# Nanobody swaps against a bacterial macro domain

The starting design was a 120-residue nanobody (VHH), modelled against a helical patch and neighbouring strand of a bacterial macro domain-containing protein. All structures and binding effects here were computed, and none were measured. Numbering runs sequentially along each chain.

Target: MDALAHGCNCAGAMGRGIAVEFKRRWPQMYEEYRARCRSGELTLGKVFPWQTEDRWIYNLGTQAHWRTRAELTAVVSSVELMLTHAAEHGVRSIAMPRIAAGLGGLEWHDVEAAIAPAVAAHEITVVVYQLP

Starting nanobody: QVKLQQSGGGLVQPGGSLRLSCAASESISGIYIMGWYRQAPGNQRELVATIFSDGDTDYADSVKGRFTISRDNAKNTVYLQMNNLEPGDTAVYYCNLTLLGSDYNRIVYWGQGTQVTVSS

The binder's I33, L47, T50 and F52 gathered around target E31, while its D56 and D58 formed salt bridges with target R34. CDR3 lay across target E32 and R36 and reached the strand residues V47 to W50. Each variant was compared with the parent sequence, meaning the best design up to that point.

## 1. G101->A

Binder G101, in CDR3, made a backbone hydrogen bond to target R36. With alanine there, predicted recognition of the target continued essentially unaltered. The bond survived, suggesting that it did not need glycine's flexibility.

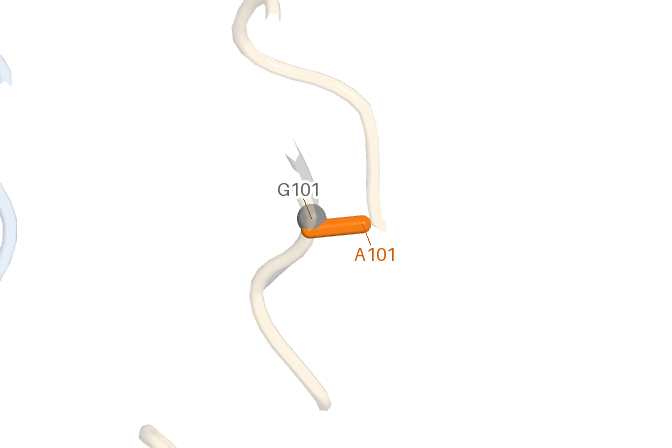
G101->A, with no target residue near enough to draw; close-ups show old side chains in gray, new ones in orange and target residues in blue. Here and below, any dashes link polar atoms that lie close in one sampled model; the description keeps to bonds found in a majority of the models.

## 2. G101->Q and Y104->K

Alongside G101, binder Y104 rested against target R36, V47, F48 and P49. With both swaps present, the predicted hold loosened greatly, and no reliable pose emerged. Lysine may have suited the nonpolar strand and positive R36 poorly, but glutamine could also have contributed.

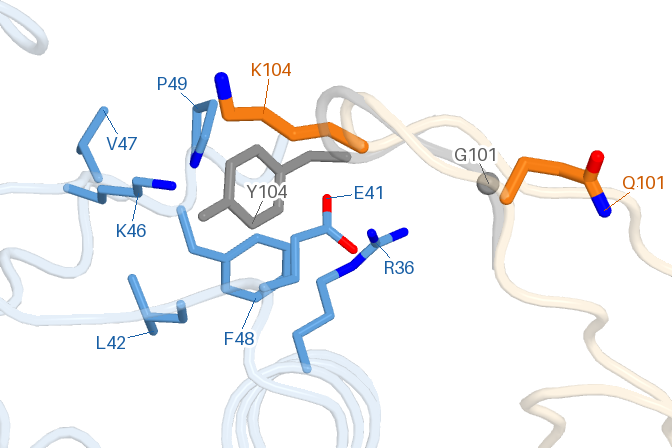
G101->Q and Y104->K near target R36, E41 and V47 to P49.

## 3. G101->F and Y104->F

The same two positions, contacting target R36 and the strand, both became phenylalanine. This variant was predicted to associate more readily and became the parent sequence. F101 kept the backbone bond. F104 kept tyrosine's contacts and added packing and a backbone hydrogen bond with target E41, while binder I31 lost its packing on target S39. Extra nonpolar surface may have helped, though neither swap was tested alone.

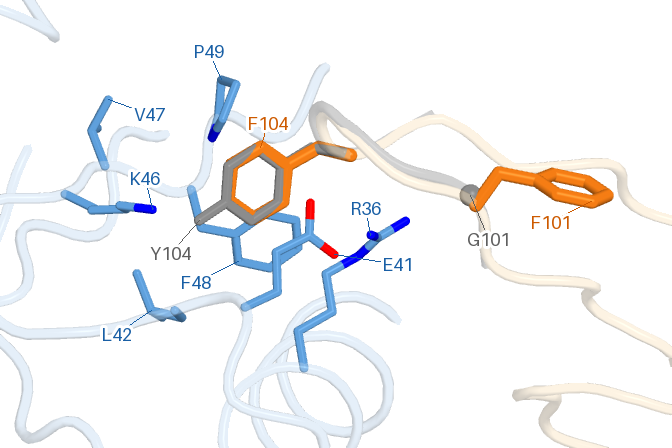
G101->F and Y104->F near target R36, E41 and V47 to P49.

## 4. D54->N

In the parent sequence, CDR2 residue D54 formed a salt bridge with target R38. The swap seemed to hurt predicted binding. Binder T50 gained a hydrogen bond to target E31, but N54 made no lasting contact. A side chain both short and neutral may have been unable to engage the arginine.

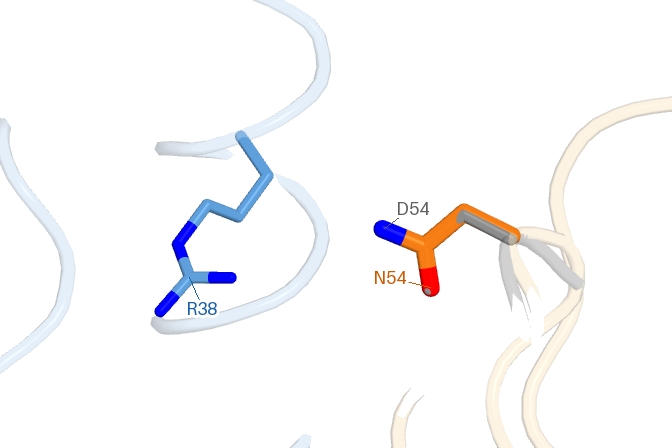
D54->N beside target R38.

## 5. D103->R

Binder D103, in CDR3, made a backbone hydrogen bond to target E41. The computed verdict on arginine was far worse, with no dependable pose. A long positive side chain near target R36 and K46 may have been disruptive, but there were no contacts to confirm this.

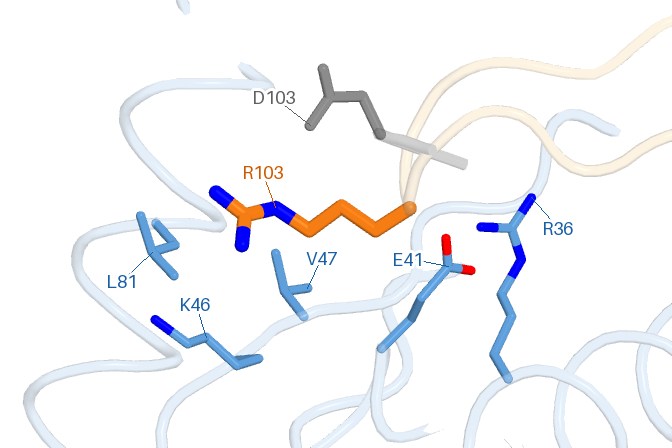
D103->R near target R36, E41, K46 and V47.

## 6. D54->E

This swap lengthened the binder acid paired with target R38. Predicted recognition stayed about level. E54 retained the salt bridge, so the site apparently accommodated either length.

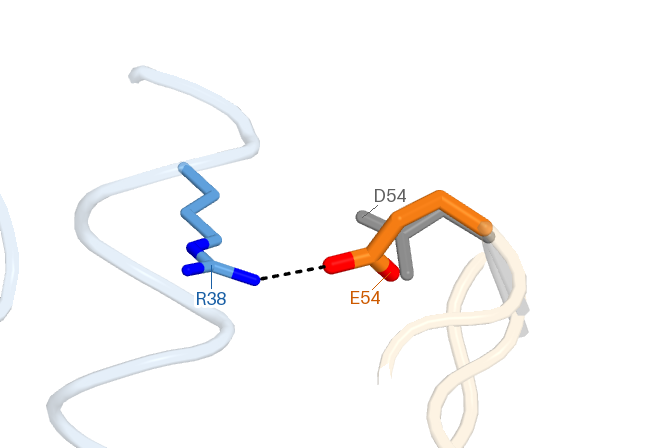
D54->E beside target R38.

## 7. I31->T

Binder I31, in CDR1, only grazed target S39 in the parent sequence. With threonine present, the modelled hold stayed much the same. T31 also just brushed S39, and binder T50 gained a hydrogen bond to target E31. This peripheral position probably contributed little.

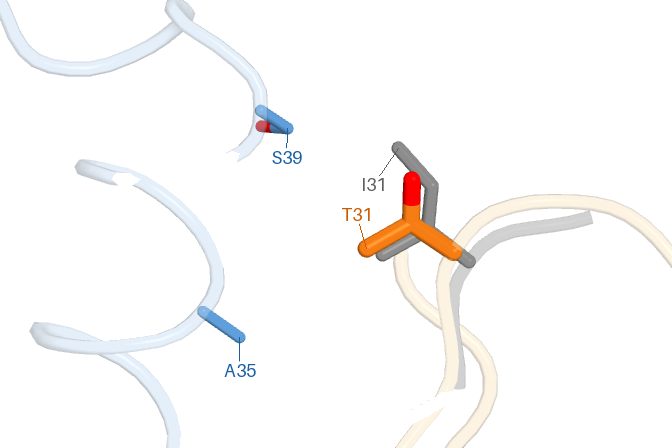
I31->T near target A35 and S39.

## 8. D54->Q

Glutamine replaced the binder aspartate that bridged to target R38. The variant was expected to associate about as readily as the parent sequence. Q54 only skimmed R38, and binder D56 lost its bridge to target R34, while binder T50 and D58 gained contacts with target E31. Charge at 54 was evidently not essential. Glutamine's reach may have set it apart from asparagine, though the contacts did not settle this.

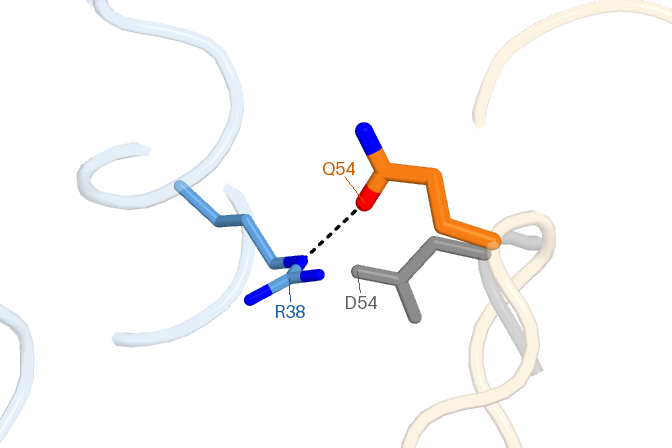
D54->Q beside target R38.

## 9. F104->D

Binder F104 lay against target R36, E41, V47, F48 and P49. Aspartate appeared to hurt predicted binding. It kept the backbone bond to E41 but packed only against P49. The likely costs were lost nonpolar contact and a negative charge beside E41.

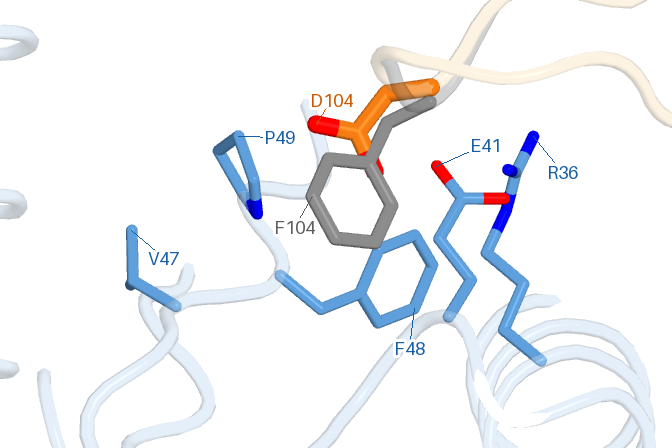
F104->D near target R36, E41 and V47 to P49.

## 10. T50->L and D56->F

In CDR2, T50 touched target E31, and D56 formed salt bridges with target R34 and R38. The prediction for the pair was worse. L50 still touched E31 and F56 leaned on R38, but both bridges disappeared. Binder L47 also lost target P27 and E31, and binder I33 lost target E32. Nonpolar replacements may have suited this charged patch poorly, though their effects could not be separated.

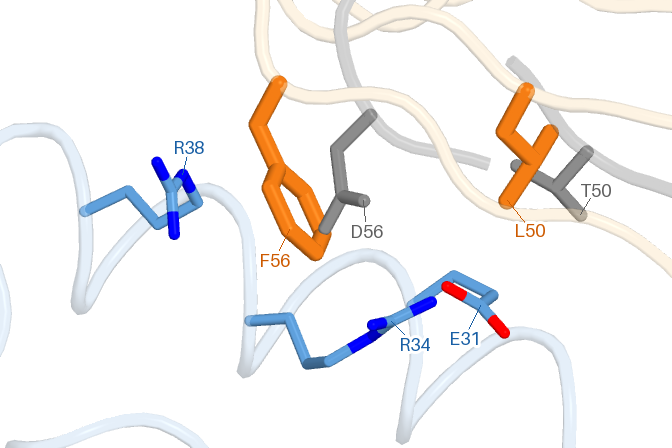
T50->L and D56->F near target E31, R34 and R38.

## 11. I33->V and F104->L

Binder I33, in CDR1, sat against target E31, E32 and A35, while F104 covered the strand. With both made smaller, predicted recognition deteriorated sharply. V33 lost E32 and scarcely reached E31 and A35, while L104 no longer packed against target E41 or V47. Thinner packing at two sites was a plausible cause.

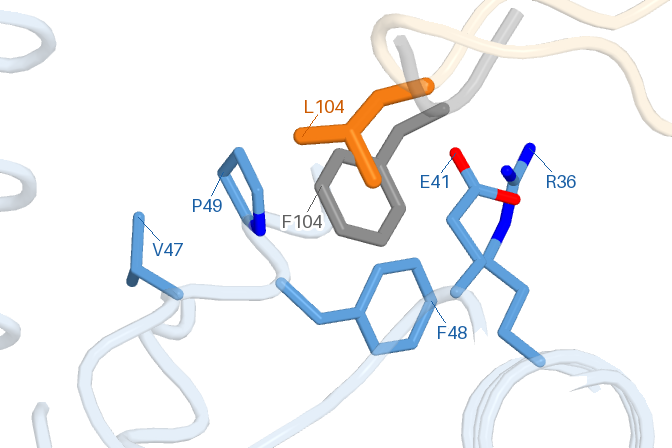
F104->L near target R36, E41 and V47 to P49.

## 12. F52->I and R106->N

Binder F52, in CDR2, covered target E31, R34 and A35. R106, in CDR3, lay against target W50 and formed a salt bridge with target E32. With these swaps, the predicted hold loosened greatly and the pose became uncertain. Losing that bridge, or placing a beta-branched residue at 52, could have been responsible.

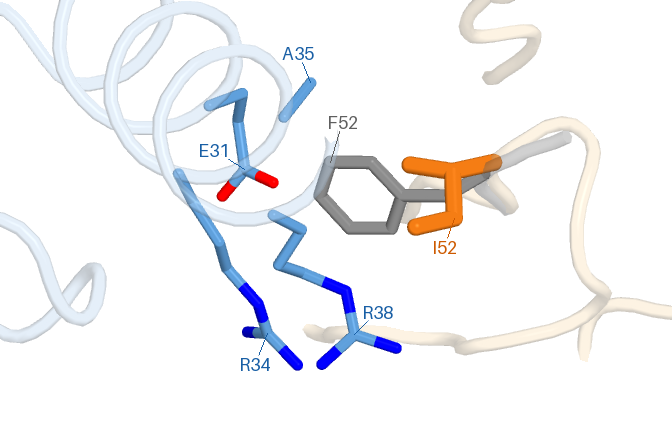
F52->I near target E31, R34, A35 and R38, with the variant laid onto the earlier design's pose.

## 13. L100->D

Binder L100, in CDR3, nestled against target E32 and R36. The aspartate variant was predicted to associate less readily. D100 found no stable partner, and binder F101 and F104 both lost contact with R36. Leucine had probably supported the loop by packing along the two target side chains, whereas an acid risked repulsion from E32.

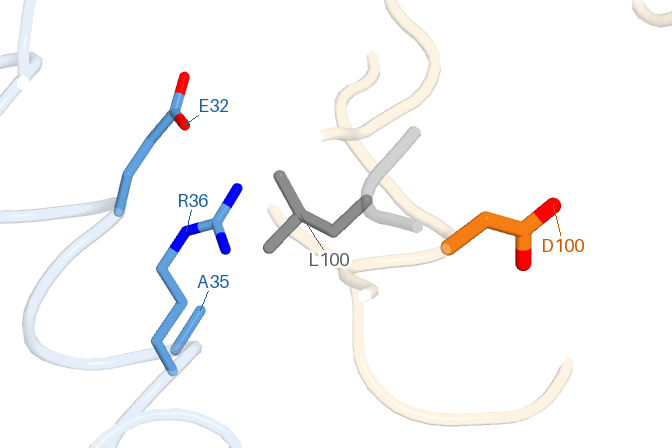
L100->D near target E32, A35 and R36.

## 14. F104->L and N105->D

Binder F104 covered the strand, and neighbouring N105 made a backbone hydrogen bond to target R36. The pair seemed to hurt predicted binding. D105 kept that bond and L104 added another, but packing on target E41 and V47 was again lost. The missing ring may have mattered, although the new charge remained a possible cause.

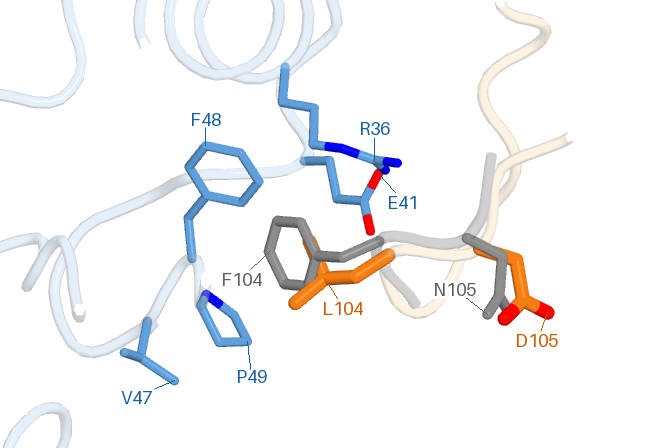
F104->L and N105->D near target R36, E41 and V47 to P49.

## 15. F52->L

Leucine replaced the CDR2 ring lying over target E31, R34 and A35. The computed verdict was better, and this variant became the parent sequence. L52 touched only R34 and A35, while binder T50 gained hydrogen bonds to E31 and R34, and binder I31 regained packing on target S39. The smaller side chain may have let CDR2 settle more favorably, despite losing the bridge from binder D58 to R34 and the backbone bond from binder F104 to target E41.

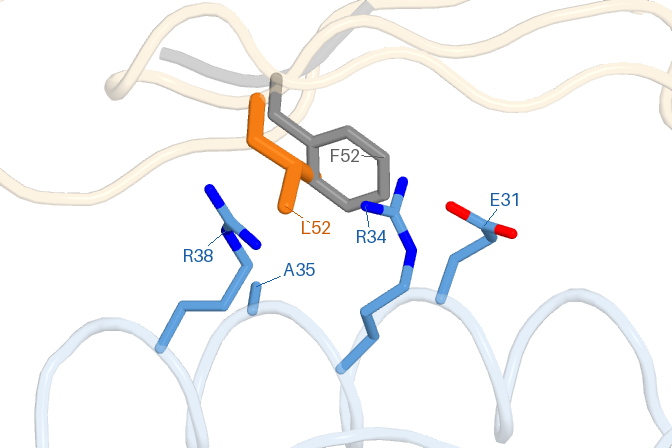
F52->L near target E31, R34, A35 and R38.

## 16. T57->L and L100->S

Binder T57, in CDR2, lightly touched target R34, while L100 packed against target E32 and R36. Predicted recognition deteriorated greatly with these swaps. L57 remained marginal. S100 hydrogen-bonded to E32 and R36, but packing on R36 was lost, as was binder N105's backbone bond to it. As in variant 13, a small polar residue may have supported CDR3 poorly, though L57 could not be excluded.

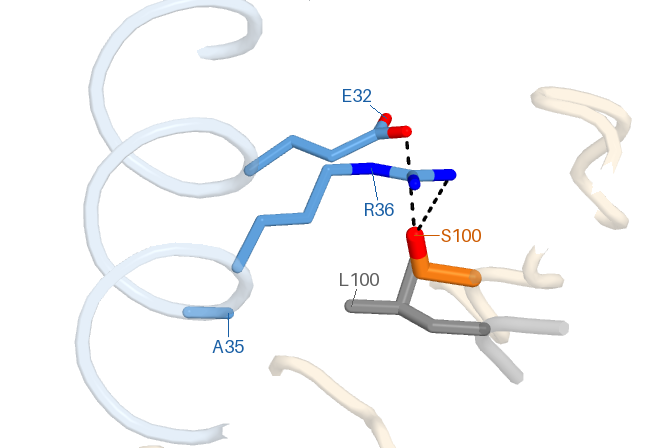
L100->S near target E32, A35 and R36.

## 17. D56->S and F104->Y

Binder D56 bridged to target R34 and R38, and F104 lay against target R36 and the strand. With both swaps present, the predicted hold was roughly unchanged. S56 hydrogen-bonded to R34 and still touched R38. Y104 kept the ring's packing and added a hydrogen bond to the backbone of target V47. Both seemed tolerable, although opposing effects could have cancelled.

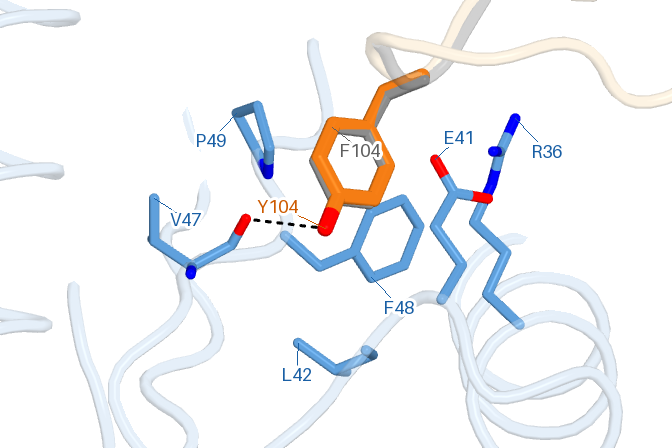
F104->Y near target R36, E41 and V47 to P49.

## The final design

Variant 15 was the best overall, carrying F52->L, G101->F and Y104->F. Its predicted binding was far better than that of the starting design, and its interface was modelled with confidence.

Final nanobody: QVKLQQSGGGLVQPGGSLRLSCAASESISGIYIMGWYRQAPGNQRELVATILSDGDTDYADSVKGRFTISRDNAKNTVYLQMNNLEPGDTAVYYCNLTLLFSDFNRIVYWGQGTQVTVSS

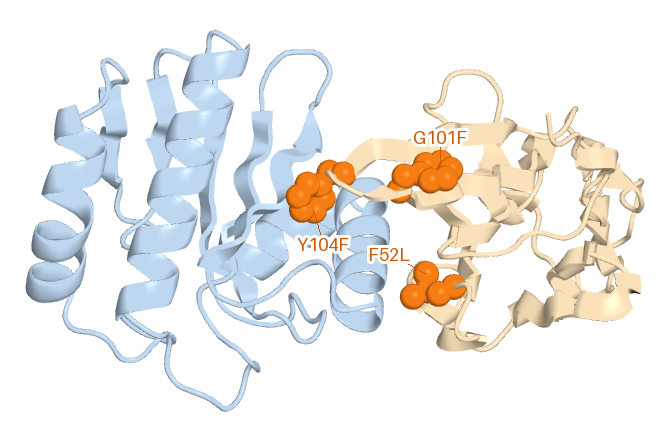
The final complex, with the target pale blue, the binder pale orange and side chains differing from the start as orange spheres.

## What this target wants

In CDR3, the predictions favored leucine at binder 100 against target E32 and R36, and an aromatic ring at 104 over target V47 to P49. The best design also had phenylalanine at 101 and backbone bonds from 101 and 105 to R36. It retained binder I33 against the target helix and R106 against target E32 and W50, although both were changed only in pairs.

In CDR2, the predictions favored leucine over phenylalanine at 52, flanked by polar residues: T50 for target E31 and R34, and aspartate or possibly serine at 56 for target R34 and R38. Position 54 accepted aspartate, glutamate or glutamine.

The predictions argued against asparagine at 54, arginine at 103 and aspartate at 100 or 104. Less directly, they disfavored shrinking 33, removing the ring at 104, and making 50 and 56 nonpolar together.